The target is a bacterial chorismate mutase, an enzyme that turns chorismate into prephenate on the way to phenylalanine and tyrosine. The binder is an 88-residue minibinder. Nothing here was measured at the bench: structures and outcomes alike are computed predictions.

Target sequence: MDVPGSASLQEVRDRIDRLDMQIVRLLAERFAYARQAAAFKATAAQVPAPERAERVIRSVRQMAAENGAPPDAVEQVYRALIGAMIAIELQLHKKPSNP
Starting binder: SEEEELIRAVLRLLLYYLRRMLENVDNESRFKSYIIQALVMVRGFPGIEDDPEMRRQLRILRRSRRDYDPDSIRRFLRRFIRIVEERL

A model of the two together, with the target as the first chain:
């Protein structure tokens, strides 16, 4: 994906800062759905879903290519994200204390 | 017990990704990306790293990102897979 040109390093940083606010908001929403998914899983054994995770990775690699982002870099980010979400789901099964 | 079930779930998922690493050991980029997911997943989970053997194997796995040698990593992954299987 091409973006408008910037006149200065400060303008680049300001634009990245705005993107980071959007990314964090979307991550918060994605983590909220991970909490809901954990509630539908009766046992910790159901938390790992590697076939689903690999489908997500294939999809985000394709979306990255379509949007002009490097697929290998996007995959690396998403594998860390998925690992974090699995850890959260496992912790919720260990400590089901959400009010 | 519920804690034992959690540990087994983590071990099964770790085993899945260790096997994927072994299958992809010759693709450096793919191999290293699987390591990230596995390590982030197991980070700080007490039952896994309370086992000194598991702690040692996870340390070796982390170093294989820097010291990429497919033949050495292949031997290591086969050993680590067996160690995890013995605990399931």
């Amino acid at each position: 994906m091409d973006v408008p040109g910037s006149a200065s390093l400060q303008e680049v940083r300001d634009r990245i800062d705005r993107l980071d606010m959007q990314i964090v908001r979307l991550l918060a929403e994605r983590f909220a759905y991970a909490r809901q998914a954990a509630a539908f899983k009766a046992t910790a054994a159901q938390v790992p879903a590697p076939e689903r995770a690999e489908r997500v990775i294939r999809s985000v690699r394709q979306m990255a290519a379509e949007n002009g982002a490097p697929p290998d870099a996007v995959e690396q980010v998403y594998r860390a994200l998925i690992g974090a979400m699995i850890a959260i789901e496992l912790q919720l099964h260990k400590k089901p204390s959400n009010p | 017990s519920e804690e034992e079930e959690l540990i087994r779930a983590v071990l099964r998922l770790l085993l899945y990704y260790l096997r994927r690493m072994l299958e992809n050991v010759d693709n450096e980029s793919r191999f290293k990306s699987y390591i990230i997911q596995a390590l982030v997943m197991v980070r700080g989970f007490p039952g896994i790293e309370d086992d000194p053997e598991m702690r040692r194997q996870l340390r070796i796995l982390r170093r294989s990102r820097r010291d990429y040698d497919p033949d050495s990593i292949r031997r290591f992954l086969r050993r680590f897979i067996r160690i995890v299987e013995e605990r399931l």

The site lies mostly on target helices, with Pro48 in a loop. One stretch is greasy, running through Ala44, Pro50, Ala80, Ile82, Gly83, Ala84, Ile86 and Leu90. Around it sit charged residues: Glu54, Glu75, Arg79 and Lys94. The binder meets this surface with its first two helices. Each variant below starts from the running best, and its swaps are kept only if it is predicted to be better.

## Glu2Leu

Glu2, near the start of the binder's helix 1, makes only a faint contact with the target's His93. Statement: Glu2Leu would impair recognition of the target. True?

True, recognition is predicted to be impaired, and the running best stays as it was. The model finds no reliable placement for Leu2. Leucine gives up a negative charge near His93 and Lys94, which may be part of the cost.

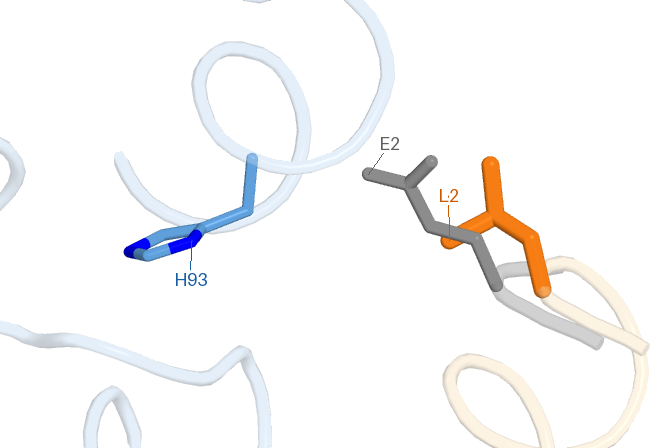
Glu2Leu laid onto the earlier design's pose, with the old side chain in gray, the new one in orange and the target's His93 in blue. The close-ups each come from a single predicted structure, whose polar contacts are dashed; the discussion ignores those that don't recur across predictions.

## Met41Arg

On the binder's helix 2, Met41 rests against the target's Ile86. Is the Met41Arg variant predicted to be the better binder here?

No, it is predicted worse, so Met41 stays. The arginine has no dependable pose. A likely reason is that a charged side chain is a poor match for greasy Ile86.

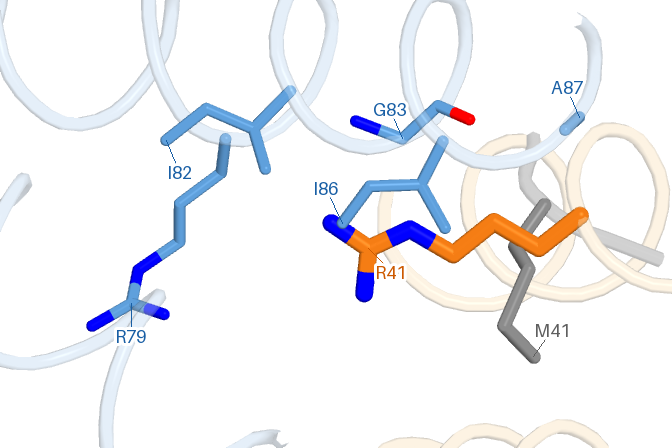
Met41Arg beside the target's Arg79, Ile82, Gly83, Ile86 and Ala87.

## Tyr16Trp with Tyr34Gln

Two swaps arrive together. The binder's Tyr16 (helix 1) sits against the target's Pro50, and its Tyr34 (helix 2) lies against the target's Arg79. How does the pair alter the way the binder recognises the target?

Recognition is predicted to worsen, and both tyrosines remain. Neither new side chain is placed with confidence. Tryptophan is bulkier and glutamine lacks an aromatic ring, but nothing here separates the two effects.

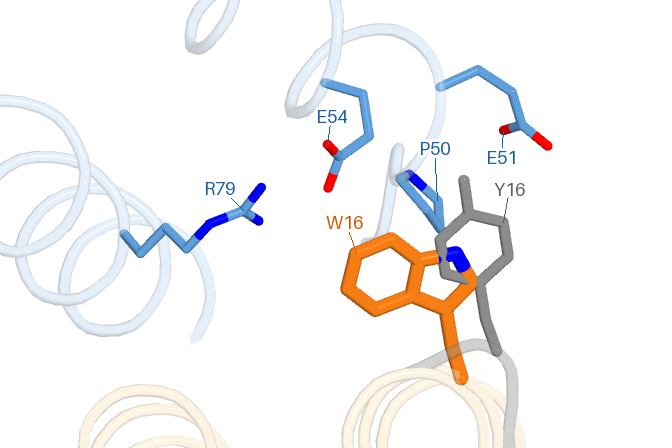
Tyr16Trp near the target's Pro50, Glu51, Glu54 and Arg79.

## Ile36Arg with Arg65Glu

The binder's Ile36 (helix 2) covers the target's Gln76 and Ala80, while its Arg65 (helix 4) has no lasting contact with the target. Rate Ile36Arg with Arg65Glu as positive, negative, or null for affinity.

Negative, most likely, by this prediction; the running best is unchanged. The modelled pose is unreliable at both positions. Losing a greasy side chain over Ala80 could well hurt, though the double swap cannot prove that Ile36Arg is to blame.

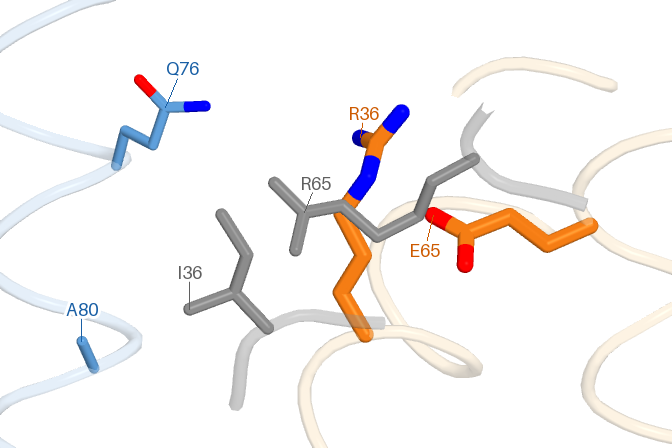
Ile36Arg and Arg65Glu, shown with the target's Gln76 and Ala80.

## Ser33Glu

Ser33, on the binder's helix 2, hydrogen-bonds to the target's Glu75. What is the expected binding outcome of Ser33Glu relative to the running best?

Likely impaired, according to the prediction, so the serine is kept. No trustworthy position emerges for Glu33. The probable trouble is charge: a second acid would face Glu75, where a small neutral hydroxyl had been a partner.

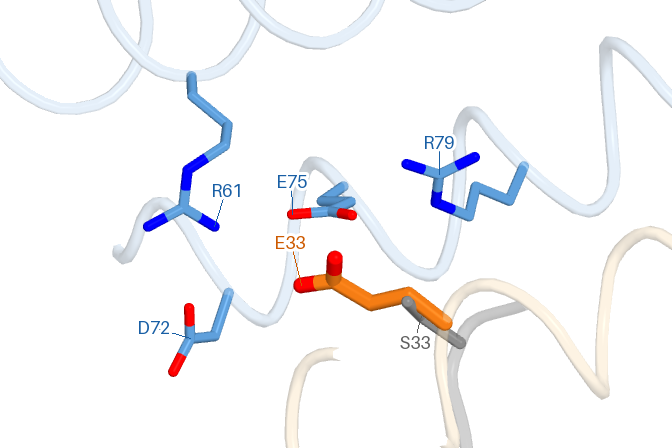
Ser33Glu laid onto the earlier design's pose, near the target's Arg61, Asp72, Glu75 and Arg79.

## Arg20Tyr

Arg20, towards the far end of the binder's helix 1, has no steady contact with the target. If you have time, could you check whether Arg20Tyr gives the target a stronger partner than the running best?

No, a weaker one is predicted, and Arg20 stays. The model is unsure where Tyr20 goes, and with no contact to lose, the interface does not explain the result.

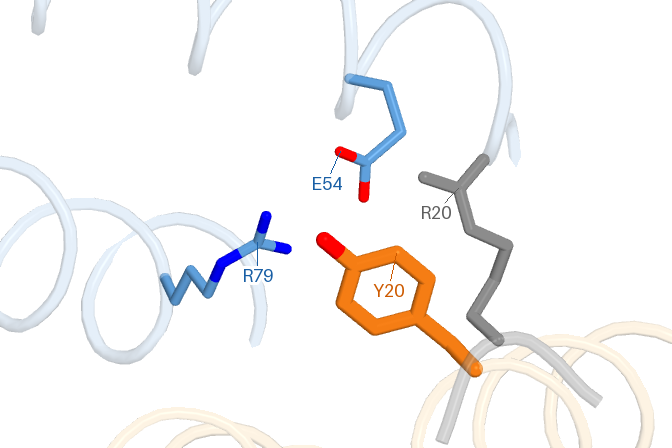
Arg20Tyr, with the target's Glu54 and Arg79 drawn.

## Leu6Val

Leu6, on the binder's helix 1, packs among the target's Ala44, Leu90 and Lys94. Statement: Leu6Val would impair recognition of the target. True?

Not true; recognition is predicted to improve, and Val6 joins the running best. Val6 touches Ala44, His93 and Lys94. Nearby, the binder's Glu3 now meets Lys94 and its Phe45 meets Gln91. The smaller side chain may simply fit more comfortably while staying greasy.

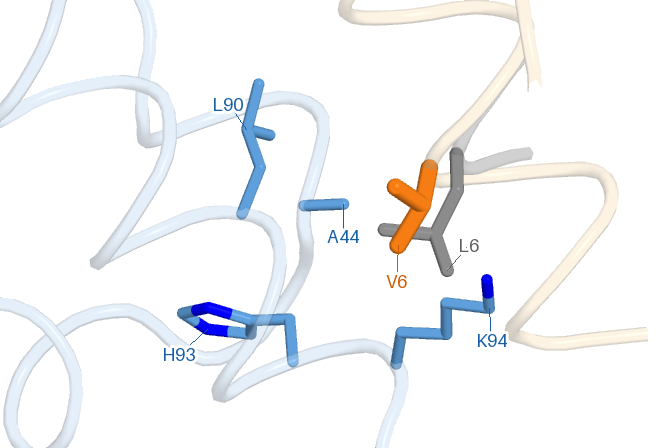
Leu6Val among the target's Ala44, Leu90, His93 and Lys94.

## Ala9Thr

One turn along the binder's helix 1, Ala9 touches the target's Ala44 and Pro48. Is the Ala9Thr variant predicted to be the better binder here?

Yes, predicted better, so Thr9 is carried forward. It reaches Ala45 and Leu90 as well as the two original neighbours, and the binder's Glu2 now rests on His93. Threonine is somewhat larger than alanine, which probably lets it cover more of the target.

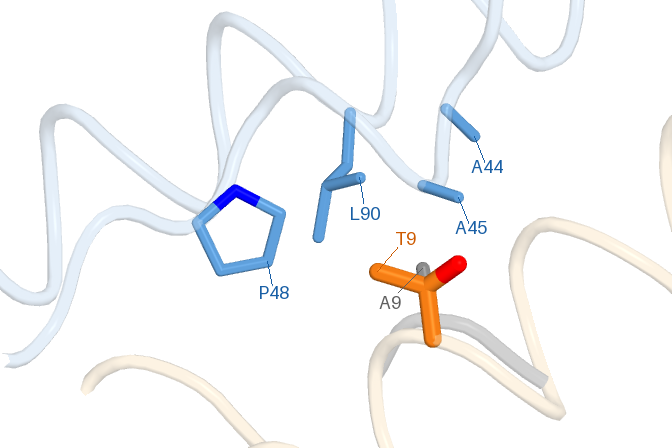
Ala9Thr against the target's Ala44, Ala45, Pro48 and Leu90.

## Val40Arg

Val40, in the binder's helix 2, nestles against the target's Ala80, Gly83 and Ala84. How does Val40Arg alter the way the binder recognises the target?

Recognition is predicted to worsen by a large margin, and Val40 stays. Arg40 has no confident placement. A long, charged side chain is likely a bad match for a patch of such small, nonpolar residues.

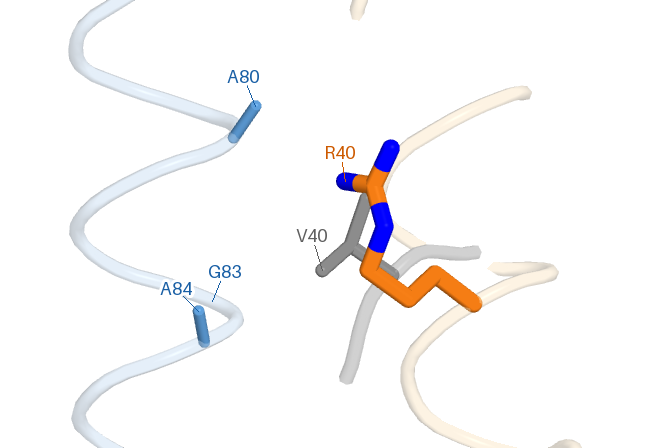
Val40Arg at the target's Ala80, Gly83 and Ala84.

## Glu2Asp

Back at position 2, the binder's Glu2 now lies against the target's His93 and Lys94. Rate Glu2Asp as positive, negative, or null for affinity.

Null, most likely: the prediction is about level, and Glu2 is retained. Asp2 only grazes His93 and Lys94, and the binder's Val6 loses its touch on Ala44. Keeping the negative charge may offset the shorter reach.

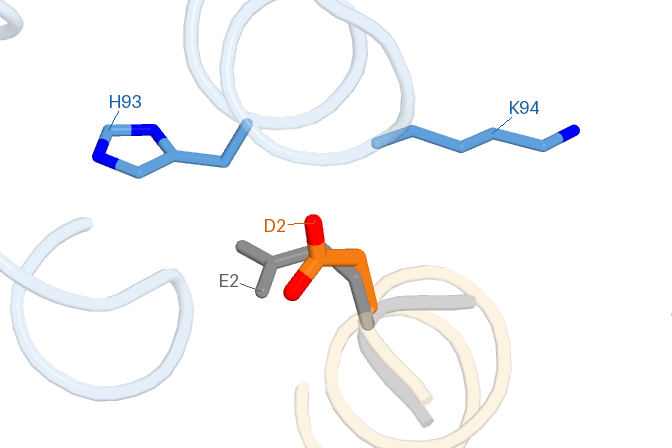
Glu2Asp near the target's His93 and Lys94.

## Gln37Phe

Gln37, on the binder's helix 2, hydrogen-bonds to the target's Arg79 and also packs on Arg79 and Ile82. What is the expected binding outcome of Gln37Phe relative to the running best?

Likely impaired, the prediction says, so Gln37 remains. Phe37 covers more surface, adding Gly83 and Ile86, and the binder's Tyr17 gains packing on Pro50 and Glu54. Yet phenylalanine cannot replace the hydrogen bond to Arg79, a plausible reason for the decline.

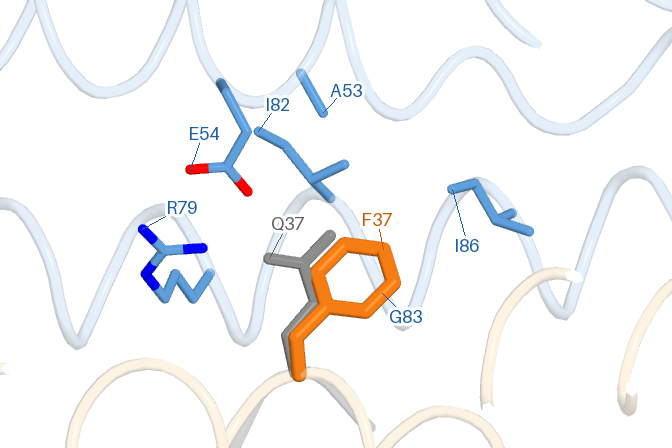
Gln37Phe with the target's Ala53, Glu54, Arg79, Ile82, Gly83 and Ile86.

## Val6Phe

The binder's Val6 currently packs on the target's Ala44 and Lys94. If you have time, could you check whether Val6Phe gives the target a stronger partner than the running best?

No, a weaker one is predicted, and Val6 holds its place. Phe6 leans on Leu90 and Lys94 but leaves Ala44. Around it, the binder's Glu2, Glu3 and Thr9 lose contacts with His93, Lys94 and Leu90 respectively, although Gln37's side chain gains a hydrogen bond to Arg79's backbone. The bulk of phenylalanine probably disturbs its neighbours.

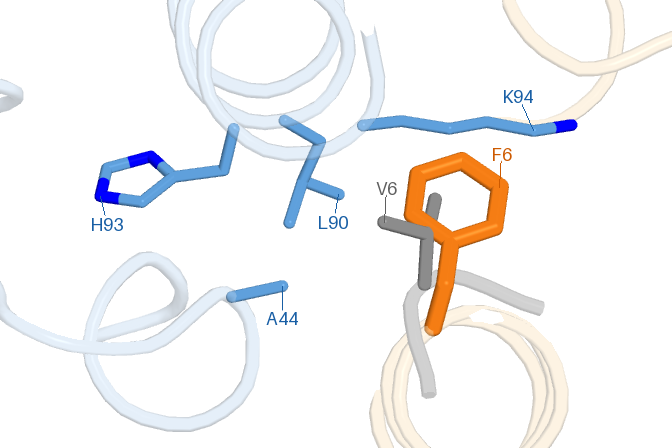
Val6Phe among the target's Ala44, Leu90, His93 and Lys94.

## Gln37Glu

The binder's Gln37 still hydrogen-bonds to the target's Arg79 and packs on it and Ile82. Statement: Gln37Glu would impair recognition of the target. True?

Not true; recognition is predicted to improve, and Glu37 is carried forward. It keeps both packing contacts and forms a salt bridge with Arg79. The binder's Leu13 loses Pro50 and its Tyr17 loses a hydrogen bond to Glu54, but pairing opposite charges likely outweighs this.

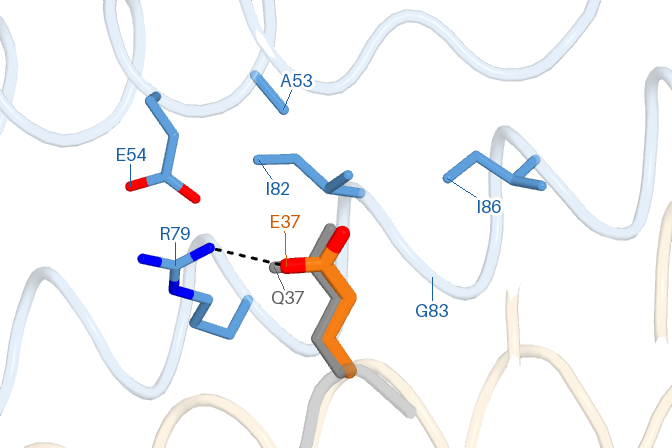
Gln37Glu with the target's Ala53, Glu54, Arg79, Ile82, Gly83 and Ile86.

## Glu3Asp with Glu37Met

Two binder positions change at once: Glu3, faintly in contact with the target's Lys94, and Glu37, which has its salt bridge to Arg79 and packs on Arg79 and Ile82. Is the Glu3Asp and Glu37Met variant predicted to be the better binder here?

No, predicted worse; both glutamates stay. Asp3 packs on Lys94 and Met37 still covers Arg79 and Ile82, but the salt bridge is gone. The binder's Tyr17 regains its hydrogen bond to Glu54 as Tyr34 loses one there. The missing charge pair is a likely cause, though the swaps were not tested apart.

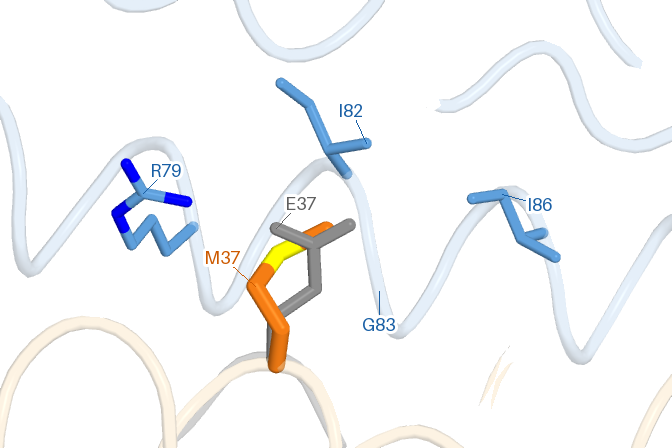
Glu37Met beside the target's Arg79, Ile82, Gly83 and Ile86.

## Leu13His with Gly47Glu

The binder's Leu13 (helix 1) packs on the target's Pro48 and Ile86; its Gly47 (helix 3) has no steady contact. How does this pair alter the way the binder recognises the target?

Recognition is predicted to improve, and both swaps are kept. His13 touches Pro48 and Pro50, Glu47 forms a salt bridge with Lys94, and the binder's Val6 gains Leu90. The new charge pair probably helps, but the share owed to each swap is unknown.

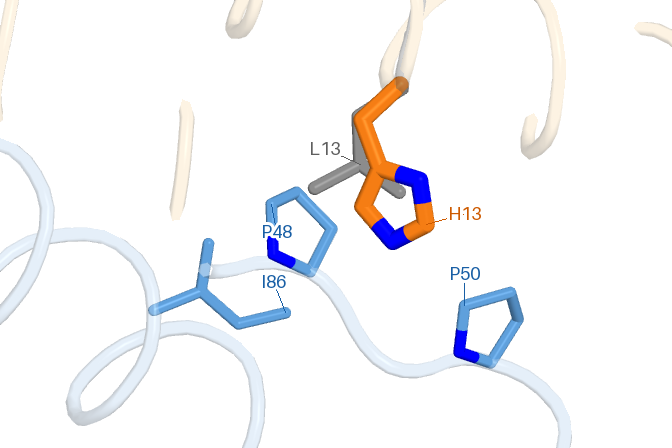
Leu13His near the target's Pro48, Pro50 and Ile86.

## Glu47Arg

Glu47, on the binder's helix 3, holds that salt bridge with the target's Lys94. Rate Glu47Arg as positive, negative, or null for affinity.

Negative, most likely, and the predicted drop is large, so Glu47 stays. Arg47 is not placed reliably. Putting a positive charge where the partner is also positive would be expected to repel.

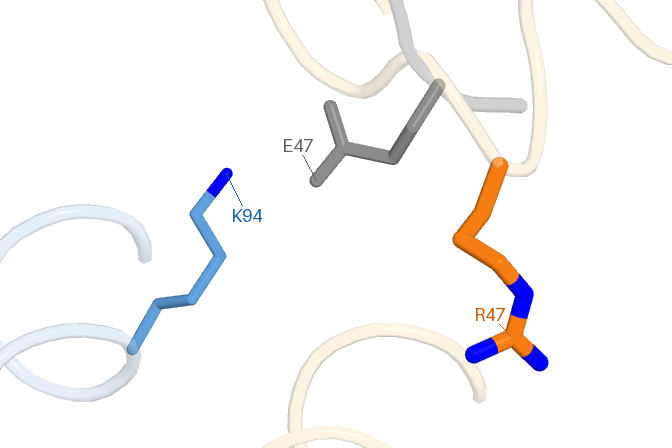
Glu47Arg facing the target's Lys94.

## Tyr17Leu

Tyr17, on the binder's helix 1, now has only a slight touch on the target's Ile86. What is the expected binding outcome of Tyr17Leu relative to the running best?

Likely improved, and by a large predicted margin; Leu17 is carried forward. Leu17 itself has no steady contact. Elsewhere in the binder, His13 trades Pro50 for Ile86, Ser29 packs on Asp72, and Tyr34 hydrogen-bonds to Arg79. These shifts accompany the gain, but the contacts do not fully explain its size.

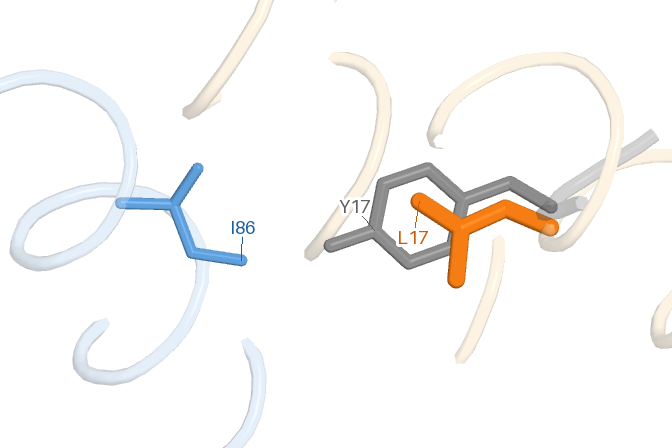
Tyr17Leu near the target's Ile86.

## What this target wants from a binder

The overall best is this last variant, predicted far better than the start. It carries Leu6Val, Ala9Thr, Leu13His, Tyr17Leu, Gln37Glu and Gly47Glu.

Final binder: SEEEEVIRTVLRHLLYLLRRMLENVDNESRFKSYIIEALVMVRGFPEIEDDPEMRRQLRILRRSRRDYDPDSIRRFLRRFIRIVEERL

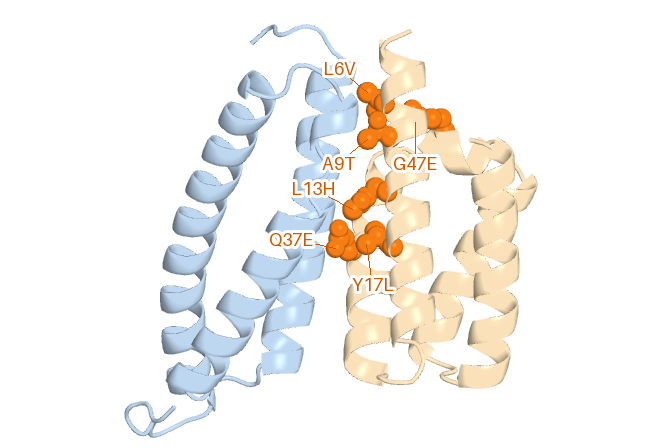
The whole final complex, with the target in pale blue, the binder in pale orange and the side chains that differ from the start as orange spheres.

The predictions favor a binder that is greasy in the middle and acidic towards the target's basic residues. On helix 2, Val40 and Met41 meet Ala80, Gly83, Ala84 and Ile86, and arginine is disfavored at both. Ile36 probably belongs to the same rule, though its swap came with another.

Position 37 wants an acid for Arg79: glutamate is favored over glutamine, and phenylalanine falls short despite wider packing. Methionine fares poorly too, in a double swap. Position 47 also favors glutamate, facing Lys94, and strongly disfavors arginine. At position 2, either acid serves about equally well, while leucine does not.

Position 6 wants a modest greasy side chain, with valine preferred to both leucine and phenylalanine. Position 9 favors threonine, beside Ala44, Ala45, Pro48 and Leu90. At position 33, a small neutral serine suits Glu75 better than another acid.

Some lessons stay open. Histidine at 13 was tested only alongside Gly47Glu, and changing Tyr16 and Tyr34 together is disfavored without showing which matters more. Positions 17 and 20 affect the prediction without steady contacts of their own, so a residue that misses the target is not automatically free to change.